Researcher: The surface this nanobody covers is a patch of strands and neighbouring loops on a GNAT family acetyltransferase.

The target is: MKKPLIKVPFAFFIRDDTEQIIAGCSGSVMYGSIYTDLLWVHSDYRGKGFGRQLMEKVHDYGREMHCKIATVATMNFQKAKVFYEKLGYKCDLVRPGYVDGATCMFLKKVL

The starting binder is: EVQLVESGGGVVQPGGSLRLSCVASRISYLPYVMAWYRQTPGNQRDWLATIILRGITDYADSVKGRFTVSRDNAKNTVYLQMNSLRPEDTALYYCRDLQNSYWGQGTLVTVSS

Modelled complex:
Amino acid sequence: MKKPLIKVPFAFFIRDDTEQIIAGCSGSVMYGSIYTDLLWVHSDYRGKGFGRQLMEKVHDYGREMHCKIATVATMNFQKAKVFYEKLGYKCDLVRPGYVDGATCMFLKKVL
Amino acid sequence: EVQLVESGGGVVQPGGSLRLSCVASRISYLPYVMAWYRQTPGNQRDWLATIILRGITDYADSVKGRFTVSRDNAKNTVYLQMNSLRPEDTALYYCRDLQNSYWGQGTLVTVSS
Repeated sequence: MKKPLIKVPFAFFIRDDTEQIIAGCSGSVMYGSIYTDLLWVHSDYRGKGFGRQLMEKVHDYGREMHCKIATVATMNFQKAKVFYEKLGYKCDLVRPGYVDGATCMFLKKVL
Repeated sequence: EVQLVESGGGVVQPGGSLRLSCVASRISYLPYVMAWYRQTPGNQRDWLATIILRGITDYADSVKGRFTVSRDNAKNTVYLQMNSLRPEDTALYYCRDLQNSYWGQGTLVTVSS
């Protein structure tokens, strides 16, 4: 019988040459999934691949932690679906019923 | 669109303290990454401090140990506690939604005798 997995938090950051944090992500590992709950890039540093770099760290860490999948949930108005799809995520559930007609997209990548 | 309103600026003597506030409104969700900047006439805006939703903070070397950024998520407010103020801290202080690049209007801090 396998022991229950515990929730293990993570955070990764990128700093510029002045040591300012310019991008980051955070989430947790639980039940064989690495879940990203926050991914952000400083607005002046967008379009430079930092979001992809952070998610590559997340995927590597998920493999080290023996995760089977990487997951994220994002609201349709955040316009992040294409970003995650380019990283190998697929949307497997859309939950409607949020304010102003918003939907939550649940995306998964097999690691 | 978020609206950011700074307050708490004023005139203070060298060595004094001020606490600035930045209230974020007109959005249904809390900005995750907030920052403080300052600007003197004729110069670009200088980054001072960043606070991330989970309370992670980051500071420019020029203000470490004197300035403290904090947030109250229930009030949708970010604070900048400024201690041991010097005349060179005189500036217009801005808060910024760092993720979406929205700026407040600024609040003036003057440090003089």

How are changes judged?

Modeller: Structures and outcomes are computed, not measured, with each effect resting on a model's assessment of the predicted interface. Each variant is compared with the template, the best design so far. Numbering is sequential along each chain, not by an antibody scheme.

Researcher: What does Y29F+V33Y+I52R+D58M do?

Modeller: It is predicted to bind far more weakly, with no reliable placement. In the template, binder Val33 and Ile52 rest against target Trp40, and binder Asp58 pairs with target Arg15. Added bulk and charge may disrupt that packing, and methionine cannot keep the salt bridge.

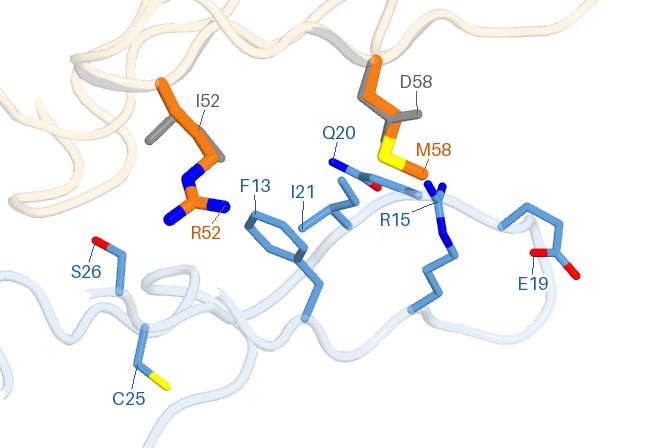
D58M and I52R are overlaid on the template pose, old side chains gray and new ones orange, with target Phe13, Arg15 and Ile21 in blue. Here and below, any dashes link polar atoms that lie close in one sampled model; the description keeps to bonds found in a majority of the models.

Researcher: And Y32P+I52T+L98P+S101N?

Modeller: It is much less likely to bind, by the model, and finds no convincing pose. Binder Leu98 in CDR3 normally bonds backbone to backbone with target Ser43. Proline restricts the backbone and lacks an amide hydrogen, so it may break this pairing, though the other changes could contribute.

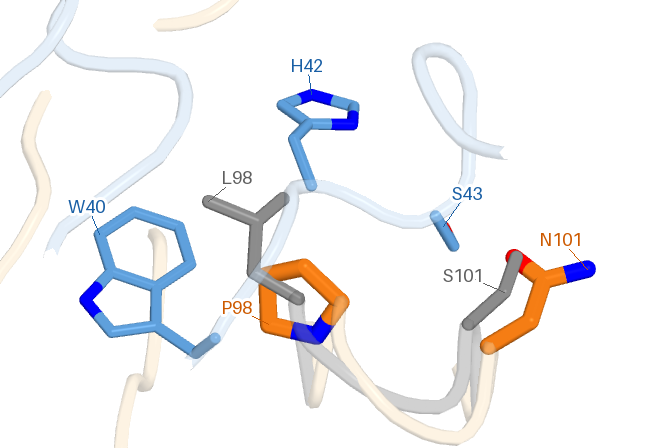
L98P and S101N are overlaid on the template pose near target Trp40, His42 and Ser43.

Researcher: What about V33L+L98V?

Modeller: This is a far poorer predicted binder, of uncertain placement. Both side chains stay hydrophobic, so shape may matter: leucine could crowd target Trp40, while the shorter valine could lose reach to target His42.

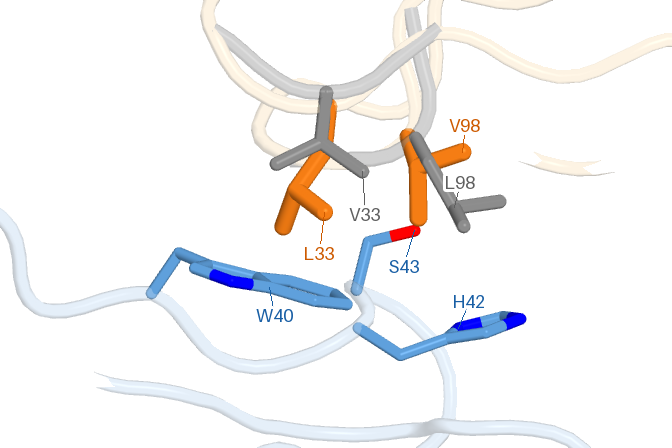
L98V and V33L are overlaid on the template pose beside target Trp40 and His42.

Researcher: And V33L+R54Q?

Modeller: It is expected to reduce affinity sharply, leaving no dependable pose. Glutamine cannot keep the salt bridge from binder Arg54 in CDR2 to target Asp37, and V33L may again fit badly.

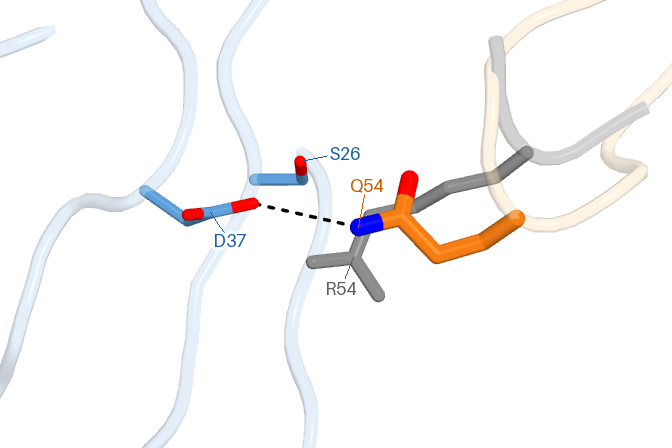
R54Q is shown with target Ser26 and Asp37.

Researcher: How does D58N+S101N fare?

Modeller: It is predicted to bind more tightly and becomes the template. Binder Asn58 gives up the salt bridge to target Arg15 but hydrogen-bonds to the target backbone at Glu19 as well as Ile21, and packs against Gln20. An amide can both donate and accept hydrogen bonds, which may suit this loop. Binder Asn101 also sits more fully against target Ser43, so either change could be responsible.

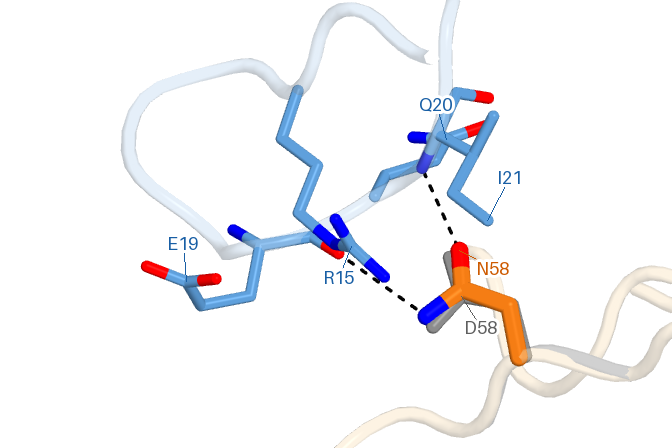
D58N is shown with target Arg15, Glu19, Gln20 and Ile21.

Researcher: What follows from V33L+L53G?

Modeller: The pair is predicted to be very harmful, and no clear pose emerges. Binder Leu53 has no lasting contact, though glycine could loosen CDR2. Every variant containing V33L fares badly, suggesting little room by target Trp40, but that change never appears alone.

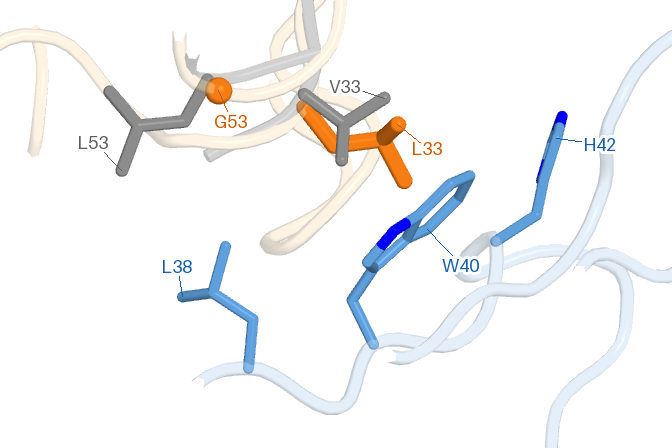
V33L and L53G are overlaid on the template pose near target Leu38, Trp40 and His42.

Researcher: And Y32Q+I52T+R54V+Q99F?

Modeller: Predicted binding is far weaker, with the placement unresolved. Binder Ile52 normally nestles against target Phe13, Ile21 and Trp40, where a smaller, polar threonine probably fits less well. The charge facing target Asp37 also goes, and the side chains meeting target Leu38 and Trp40 change.

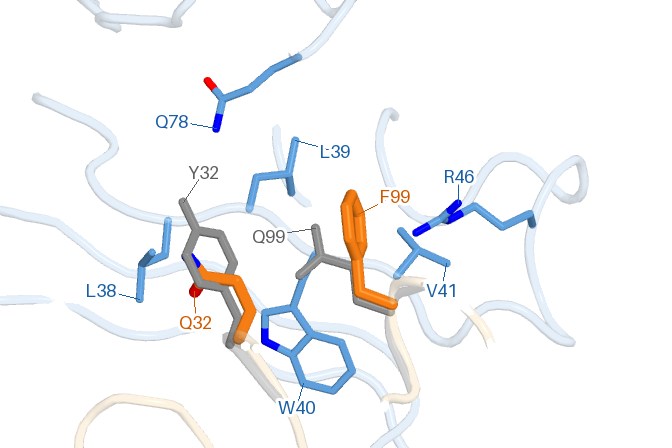
Q99F and Y32Q are overlaid on the template pose near target Leu38, Trp40 and Arg46.

Researcher: What about Y32R+V33I+I52L+N58F?

Modeller: By the model, it is much less likely to bind and has no trustworthy pose. Phenylalanine cannot reproduce the hydrogen bonds of binder Asn58, and reshaping binder positions 33 and 52 may disturb the fit around target Trp40.

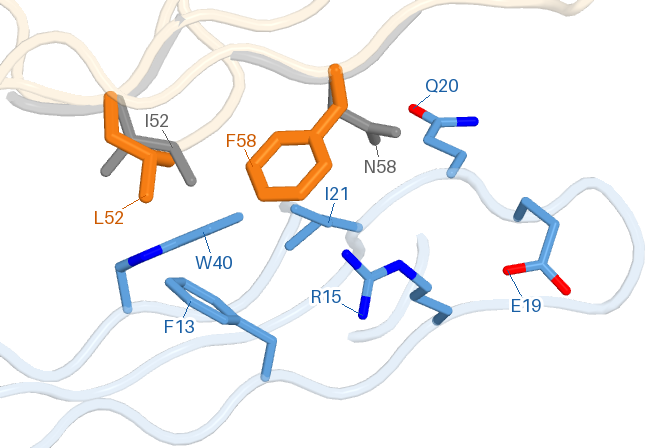
N58F and I52L are overlaid on the template pose near target Phe13, Glu19, Ile21 and Trp40.

Researcher: And R54W+R96A?

Modeller: It is expected to reduce affinity. Salt bridges to target Asp37 and Asp44 disappear: binder Trp54 only grazes target Ser26, and binder Ala96 has no stable partner. A new hydrogen bond from binder framework Tyr37 to target Gln20 apparently cannot compensate.

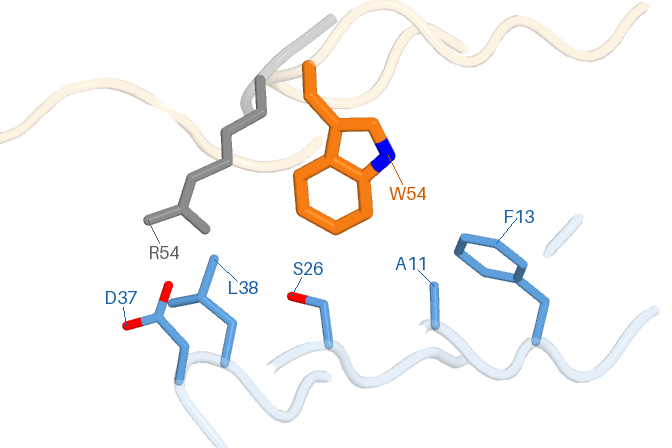
R54W is shown with target Phe13, Ser26 and Asp37.

Researcher: What does N58D+N101G do?

Modeller: It gives a poorer predicted binder. Binder Asp58 regains target Arg15 but loses the bonds to the target backbone, while binder Gly101 trades packing against target Ser43 for a backbone hydrogen bond. The bonds of binder Asn58 may be worth more than the salt bridge.

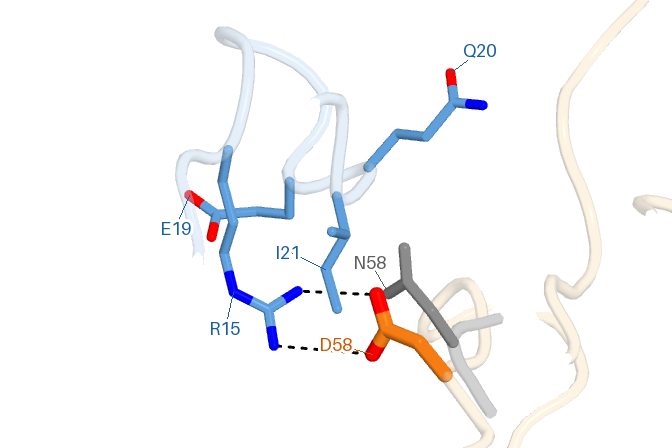
N58D is shown with target Arg15, Glu19 and Ile21.

Researcher: How about Y32T+L53Q+R54K+N101G?

Modeller: The combination is predicted to be helpful, and all four changes enter the template. The contacts do not explain why. Binder Thr32 still meets target Leu38, binder Lys54 keeps the bridge to target Asp37, binder Gln53 makes no steady contact, and binder Gly101 only brushes target Ser43.

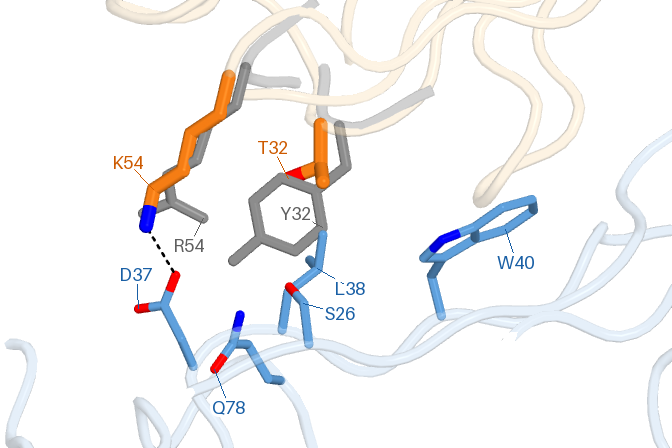
R54K and Y32T are shown with target Asp37 and Leu38.

Researcher: And T32Y+R96K+L98F+N100G?

Modeller: It is predicted to bind much more weakly, without a settled pose. Phenylalanine may be too bulky where binder Leu98 meets target His42, and lysine may not reach target Asp44 as binder Arg96 does.

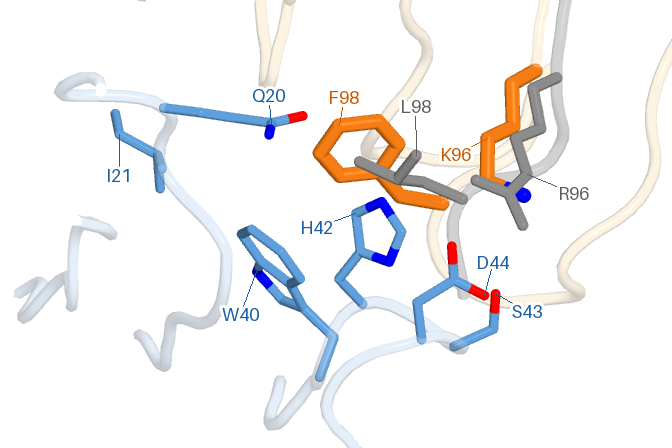
L98F and R96K are shown with target His42, Ser43 and Asp44.

Researcher: What happens with I56M+G101N?

Modeller: Affinity is expected to fall steeply, for reasons the contacts leave unclear. Binder Met56 still lies against target Phe13, and binder Asn101 packs against target Ser43. Since an earlier template carries that asparagine, suspicion leans toward the flexible methionine replacing a branched isoleucine.

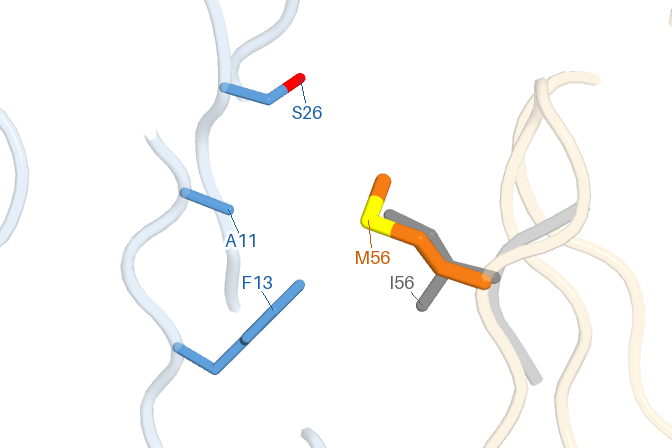
I56M is shown with target Ala11, Phe13 and Ser26.

Researcher: And T32R+Q99R?

Modeller: This variant is more likely to bind, by the model, and becomes the template. Binder Arg32 in CDR1 keeps the contact with target Leu38, adding a salt bridge to target Asp37 and a hydrogen bond to its backbone. Binder Arg99 retains contacts with target Trp40 and Arg46 and gains a bond to the backbone of target Leu39. Arginine plausibly suits both sites because its long stem packs while its tip donates hydrogen bonds.

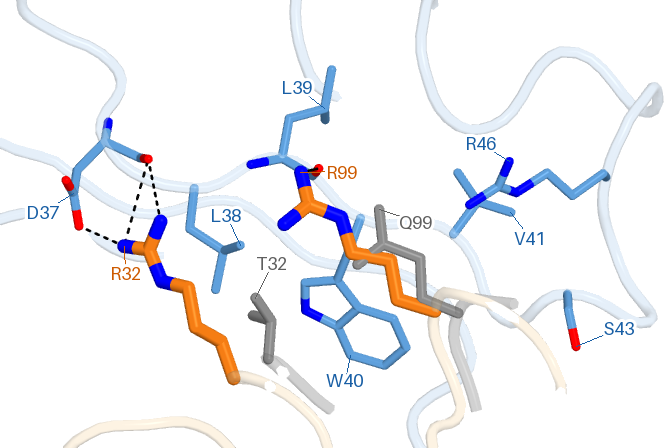
Q99R and T32R are shown with target Asp37, Leu38, Leu39 and Trp40.

Researcher: What about N100T+G101R?

Modeller: It is predicted to be harmful. Both binder positions go from skimming target Ser43 to hydrogen-bonding with it, and binder Arg101 pairs with target Asp44. However, binder Leu98 loses a bond to target Ser43, and binder Arg99 loses its bond to target Leu39. The new contacts may pull CDR3 out of a better arrangement.

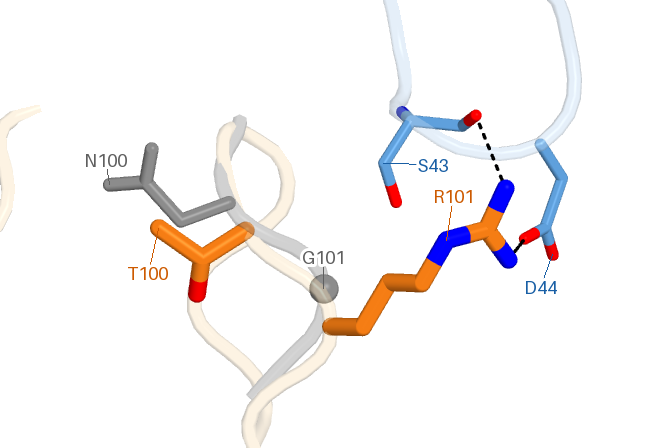
G101R and N100T are shown with target Ser43 and Asp44.

Researcher: And R32K+I52T+L98Y+G101I?

Modeller: It is a much poorer predicted binder that cannot be placed reliably. Lysine may miss some of the bonding between binder Arg32 and target Asp37, threonine thins the hydrophobic contact, and tyrosine may crowd target His42. No single cause is isolated.

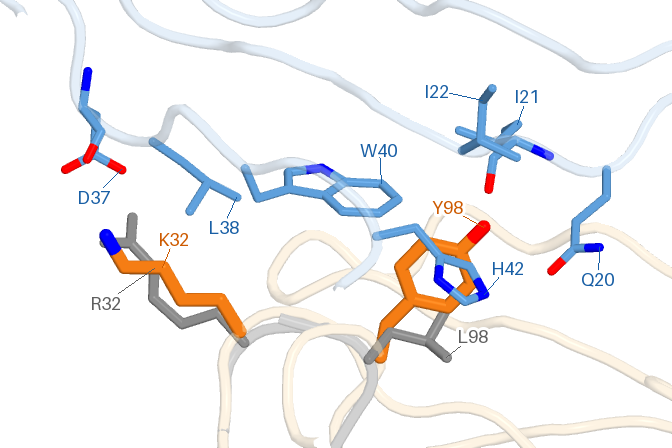
L98Y and R32K are overlaid on the template pose near target Asp37, Leu38 and His42.

Researcher: Which design is best overall?

Modeller: The template carrying Y32R+L53Q+R54K+D58N+Q99R+S101G relative to the start, a combination predicted to bind far more tightly.

Its sequence is: EVQLVESGGGVVQPGGSLRLSCVASRISYLPRVMAWYRQTPGNQRDWLATIIQKGITNYADSVKGRFTVSRDNAKNTVYLQMNSLRPEDTALYYCRDLRNGYWGQGTLVTVSS

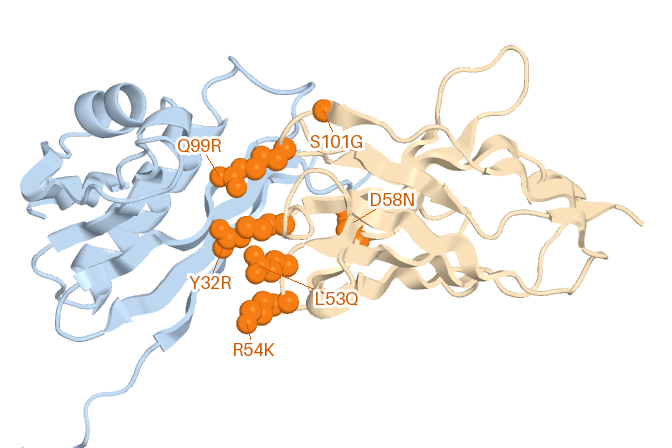
The final complex shows the target in pale blue and the binder in pale orange, with side chains that differ from the start as orange spheres.

Researcher: What does this target want from a binder?

Modeller: The predictions favor closely fitting aliphatic side chains: binder Val33, Ile52 and Ile56 over target Phe13, Ile21 and Trp40, and binder Leu98 against target His42, its backbone paired with target Ser43. Around these, they favor arginine at binder positions 32 and 96, facing target Asp37 and Asp44, with binder Asn58 and Arg99 bonding to the target backbone.

Because changes come in groups, advice on single positions is inference. The predictions argue against enlarging binder Val33, reshaping binder Ile52, Ile56 or Leu98, removing the positive charges facing the target's aspartates, or adding CDR3 contacts at the cost of existing backbone hydrogen bonds.